Sequence edits in a nanobody directed at 5-formyltetrahydrofolate cyclo-ligase

The target is 5-formyltetrahydrofolate cyclo-ligase from Bifidobacterium.

Target sequence: MRPPGRAPAGRTGDMNEQERIDTDKQDRRGRLLEARRRIDPARCLDAGRKLADLLAGQVLARIERSLGGQSLTVAAFASIRGEIAMDPSLDLLLGRGDQVLIPMLGTGTEVGWGRLQSRQDLDDMKRIPGWRPDEPDMPALPAQALGKADLILVPALAIDHAGIRLGRGGGWYDRALALRADRTPVVGICWPGEFVEAPLPHLDHDLPVDAVLTPEGFTPTAAGLSRRPGTDHNGDEQG

Starting nanobody, numbered sequentially along the chain: DVQLQASGGGSVQAGGSLRLSCVASQNLEDFRVIGWYRQVPGSQRERVALILNEVIFYAGSVEGRFTISRDNAKNSIYLQMNNLKPEDSAVYYCRAYNGNSYWGQGTQVTVSS

All structures, and the effects of all edits, are computed predictions rather than measurements.

1. The first candidate introduces S101→A into CDR3 of the starting nanobody, where the serine makes no lasting contact with the target. Binding is predicted to be enhanced. The alanine also stays clear of the target, so the contacts do not explain the gain. This candidate becomes the parent, meaning the best design so far and the one that receives the next edit.

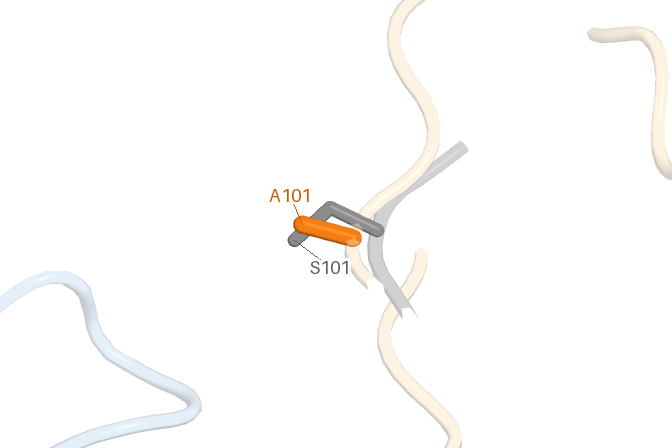
Close-up of S101→A, with the old side chain in gray and the new one in orange; target residues, blue in these views, are too distant to be drawn. Only one of the repeated predictions is pictured each time, with dashes for its possible hydrogen bonds; the description keeps to bonds found in a majority of the models.

2. The edit E29→L replaces a CDR1 glutamate that has no steady partner on the target. Modelled engagement is comparable to that of the parent. The leucine finds no partner either, which probably explains why exchanging a charge for a hydrophobic group matters so little. The parent is retained.

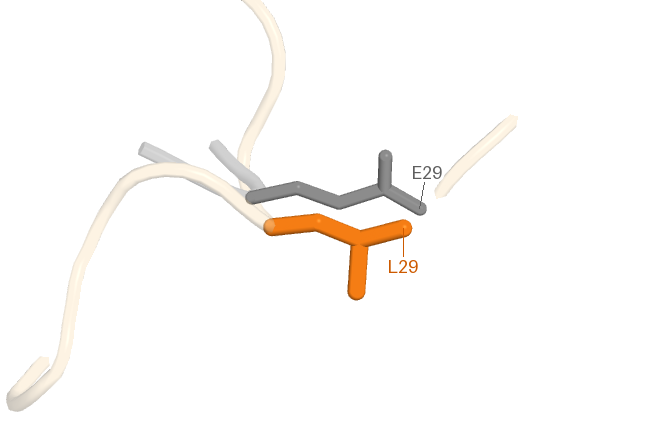
Close-up of E29→L, with no target residue near enough to be drawn.

3. This candidate combines R32→K in CDR1 with N53→Y in CDR2. Binder R32 forms a salt bridge with target D91 while lying near the like charge of target R119, and binder N53 grazes target D53. The pair is predicted to destabilize binding. The lysine reproduces both the salt bridge and the proximity to R119, and the tyrosine only brushes target D53 and L92. These similar contacts offer no clear cause, and neither edit can be singled out. Both are discarded.

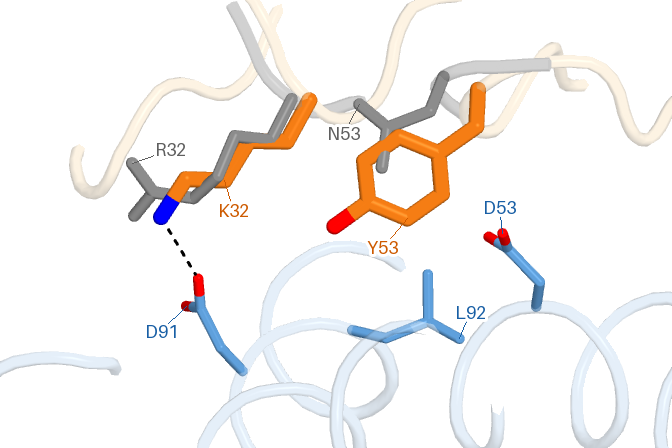
Close-up of R32→K and N53→Y with target D53, D91 and L92.

4. Here A59→F is examined, at a CDR2 alanine that lightly touches G68 and G69 in a target loop. Predicted binding is greatly diminished. The phenylalanine rests against G69, but the neighboring framework contacts change. Binder R47 loses its salt bridge to target E64 and trades its backbone-to-backbone hydrogen bond with G69 for another bond to that residue's backbone, while binder Y37 loses its hydrogen bond to the backbone of target R96. The ring may be too bulky to fit beside the loop without displacing these groups. The parent stands.

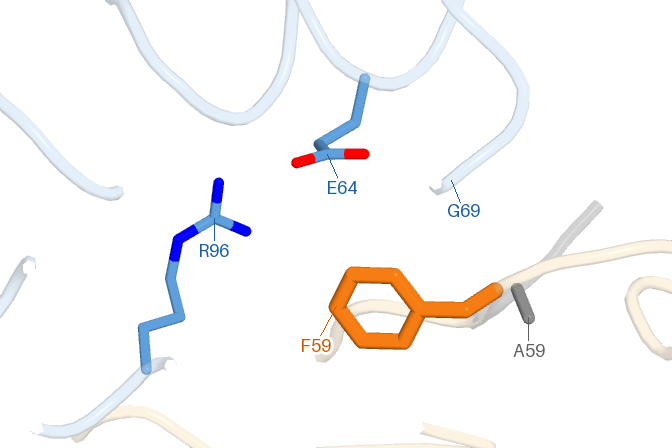
Close-up of A59→F with target E64, G69 and R96, the old binder superposed on the new pose.

5. The edits R32→L in CDR1 and L52→V in CDR2 are made together. Binder R32 pairs with target D91 close to target R119, and binder L52 lies against target L92 and R96. Computed engagement improves relative to the parent. The new L32 packs against target D91 and L92, and V52 keeps the partners of the leucine it replaces. The gain comes despite the loss of the Y37 hydrogen bond and of the binder R47 packing and backbone pairing with target G69. Nonpolar contact with L92 and relief of repulsion from R119 may outweigh the lost salt bridge, although the two edits cannot be separated. Both are carried forward in the new parent.

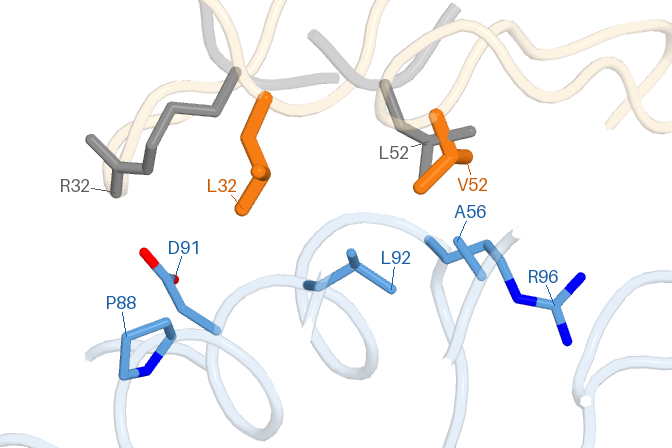
Close-up of R32→L and L52→V with target A56, P88, D91, L92 and R96.

6. The edit F57→D replaces a CDR2 ring that lies across L60, A61 and E64 on a target helix. The change is predicted to be destabilizing. The aspartate forms a salt bridge with target R96 but gives up the helix packing and sits near the negative charge of E64. Binder R47 loses its hydrogen bond to the R96 backbone, while the Y37 and R47 contacts lost in the previous candidate return. This largely nonpolar patch appears to need hydrophobic cover more than an added ion pair, and the parent keeps F57.

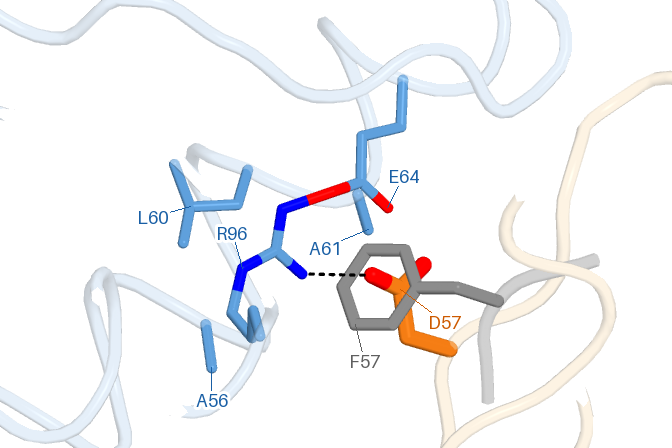
Close-up of F57→D with target A56, L60, A61, E64 and R96.

7. The next edit is Y97→N in CDR3, where the tyrosine hydrogen-bonds to target D91 and packs against both D91 and G95. Binding is expected to be sharply diminished. The asparagine retains only the G95 contact. A restored bond from binder Y37 to the target R96 backbone and added contact between binder F57 and target A56 do not compensate. Although asparagine can donate hydrogen bonds, it is probably too short to reach D91. The edit is dropped.

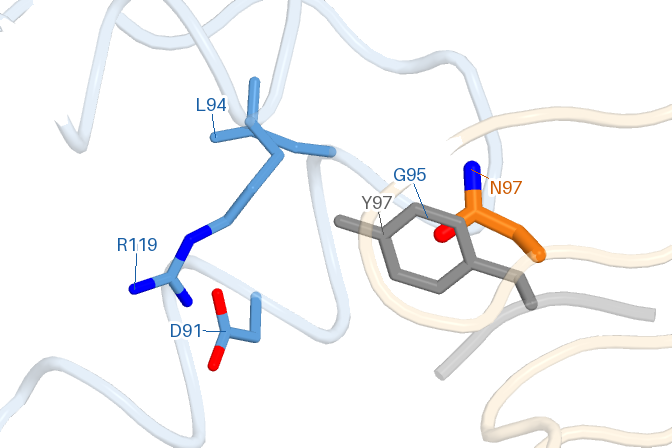
Close-up of Y97→N with target D91, L94, G95 and R119.

8. With Y97→S, the same tyrosine, in contact with target D91 and G95, gives way to a small hydroxyl-bearing residue. Predicted engagement falls far below that of the parent. Serine likewise touches only G95, and the Y37 hydrogen bond again returns without rescuing the result. Together, the two substitutions suggest that a polar group is insufficient without the ring, which supplies packing surface and carries the hydroxyl out to D91. The parent keeps Y97.

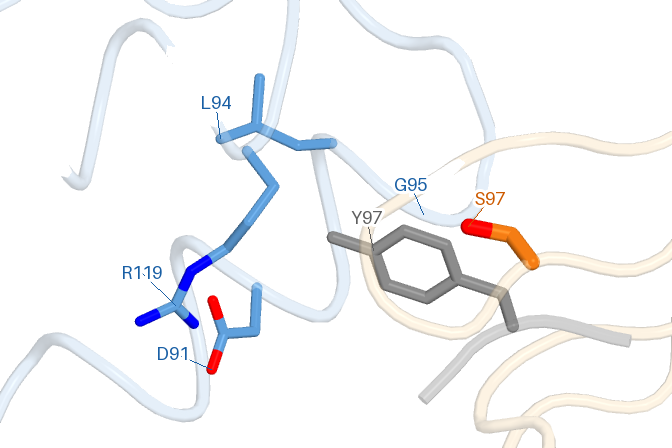
Close-up of Y97→S with target D91, L94, G95 and R119.

9. This candidate carries I56→T, at a CDR2 isoleucine with no persistent target contact. The edit is computed to stabilize binding. The threonine makes no steady contact itself, but binder G60 gains a backbone-to-backbone hydrogen bond with target G68, while binder R47 loses a salt bridge with target D98. The benefit is plausibly indirect, arising from a small shift in how CDR2 and the adjoining framework meet the target loop. This candidate becomes the parent.

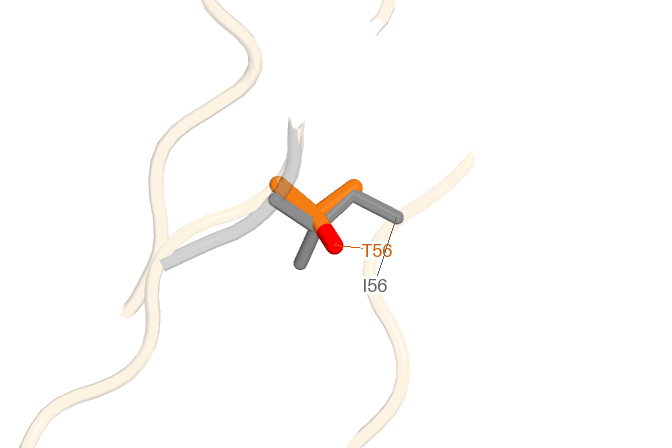
Close-up of I56→T, with no target residue within drawing range.

10. Here L28→I in CDR1 and N100→E in CDR3 are examined together, neither original residue having a steady hold on the target. Predicted binding is essentially unaffected. The replacements also stay out of contact, consistent with both positions lying outside the interface. Neither edit is adopted.

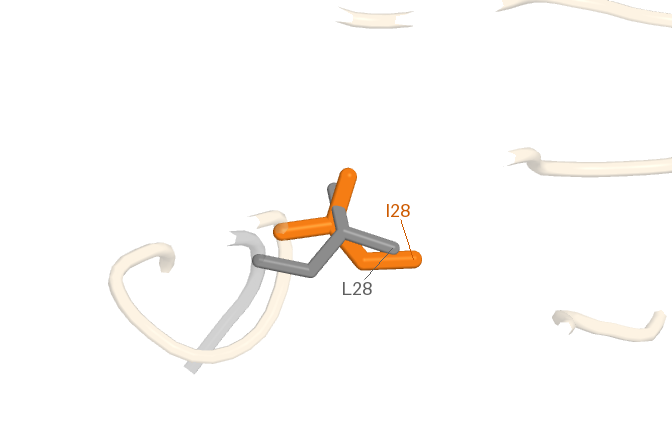
Close-up of L28→I, with no target residue close enough to appear.

11. The edits V33→P in CDR1 and Y97→T in CDR3 alter two binder residues that rest against target G95, the tyrosine also engaging target D91. Modelled engagement is greatly reduced relative to the parent. The complex cannot be placed with confidence, so no new contacts can be described. Losing the tyrosine may be enough, given the earlier substitutions there, and proline could also distort the backbone, but their shares are unresolved. The parent is unchanged.

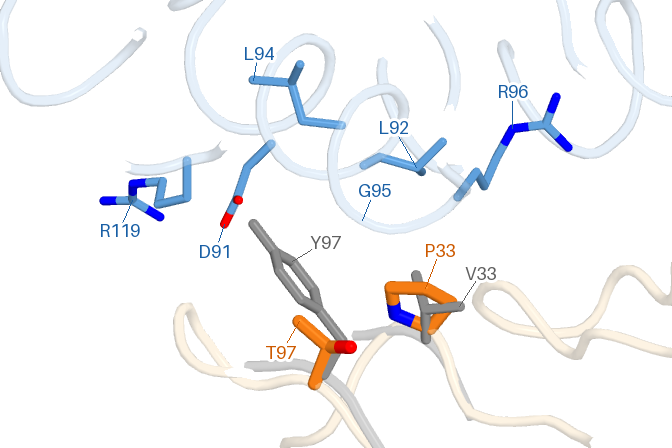
Close-up of V33→P and Y97→T, superposed on the parent's pose, with target D91, L92, L94, G95, R96 and R119.

12. The edit E54→D shortens an acidic CDR2 side chain that makes no sustained contact with the target. The prediction is neutral for binding. Aspartate preserves the charge and likewise has no partner, so there is probably little for the shortening to disturb. The parent retains E54.

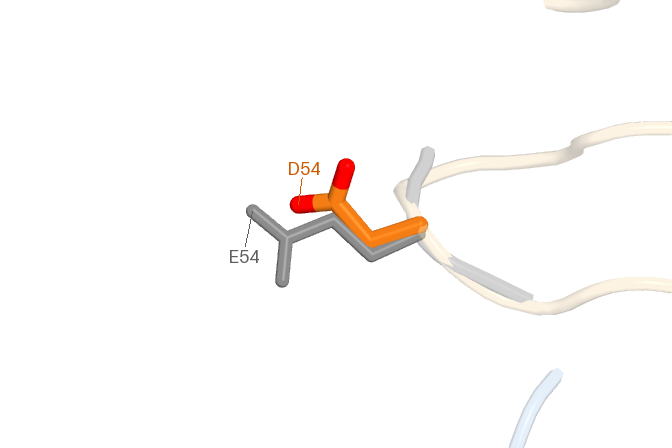
Close-up of E54→D, with no target residue near enough to be shown.

13. Next, V33→Q is examined at the CDR1 valine that sits against target G95. Binding is predicted to be strongly diminished. The glutamine nevertheless hydrogen-bonds to the backbone of target L92 and R96 and packs against G95 and R96. Binder Y37 and R47 also gain contacts with R96, and R47 changes how it bonds to target G69. However, binder L32 loses its packing against target D91 and L92. The longer side chain may pry its neighbor away, and burying a polar amide has a cost that new hydrogen bonds need not repay. The valine is kept.

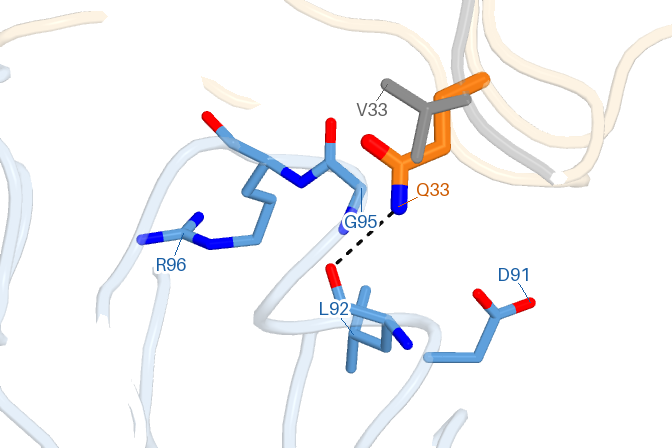
Close-up of V33→Q with target D91, L92, G95 and R96.

14. This candidate places two acids in CDR2, through L50→E and N53→D. In the parent, binder L50 lies against target R96 and binder N53 hydrogen-bonds to target D53. The combination is predicted to be severely destabilizing. E50 makes a salt bridge with R96, but the new aspartate faces the like charge of target D53, and the backbone bond between binder G60 and target G68 disappears. Charge repulsion and the loss of leucine packing are both plausible causes, and neither is isolated. Both edits are discarded.

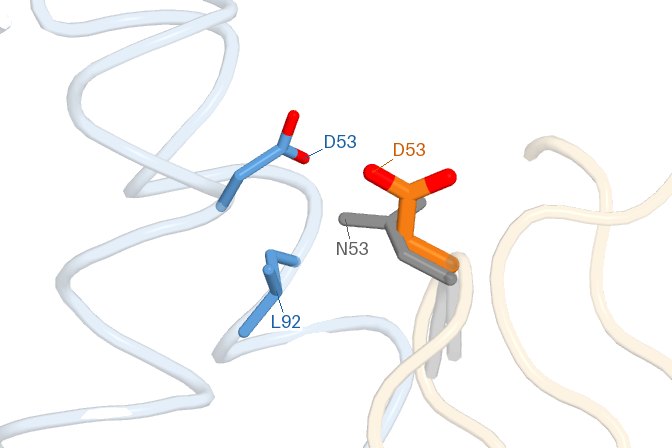
Close-up of binder N53→D with target D53 and L92.

15. The edits N53→G and E54→D alter adjacent CDR2 residues, of which only the asparagine engages the target, through its hydrogen bond to target D53. Predicted engagement is comparable to that of the parent. Neither replacement makes a steady contact. Since E54→D alone is neutral, the asparagine's hydrogen bond appears dispensable, which suggests that its loss alone does not explain the previous result. The parent is retained.

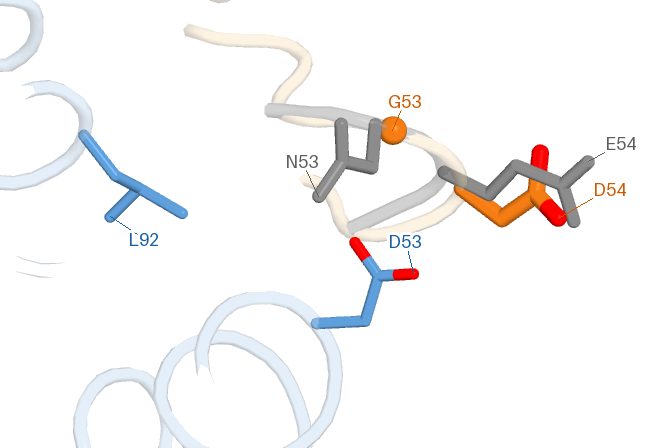
Close-up of N53→G and E54→D with target D53 and L92.

The best design overall is the ninth candidate, which carries R32→L, L52→V, I56→T and S101→A. Its interface is modelled with confidence, and it is predicted to bind far better than the starting nanobody.

Final sequence: DVQLQASGGGSVQAGGSLRLSCVASQNLEDFLVIGWYRQVPGSQRERVALIVNEVTFYAGSVEGRFTISRDNAKNSIYLQMNNLKPEDSAVYYCRAYNGNAYWGQGTQVTVSS

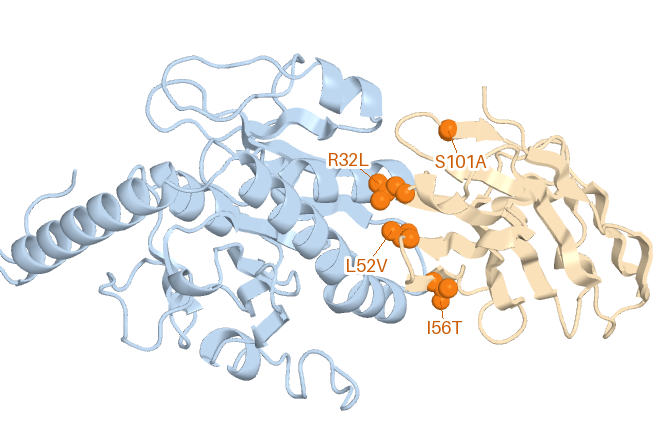
The whole final complex, with the target in pale blue, the binder in pale orange and the side chains that differ from the start as orange spheres.

For this target, the predictions favor close, largely nonpolar coverage of two helical patches. Around target D91, L92, G95 and R96, they favor tyrosine at binder position 97, compact valine at 33, and aliphatic residues at 32, 50 and 52, though these last three are changed only in paired edits. Along target A56 to E64, they favor a hydrophobic ring at binder position 57, flanked by V55. The best model adds polar anchors from binder R47 to target E64, from binder R95 to the target G95 backbone, and from binder G60 to target G68, while position 53 tolerates asparagine or glycine. The predictions disfavor short polar residues at 97, a longer polar side chain at 33 and bulk at 59. They also argue against acids near target E64 and probably D53, and against trading hydrophobic packing for a salt bridge to target R96.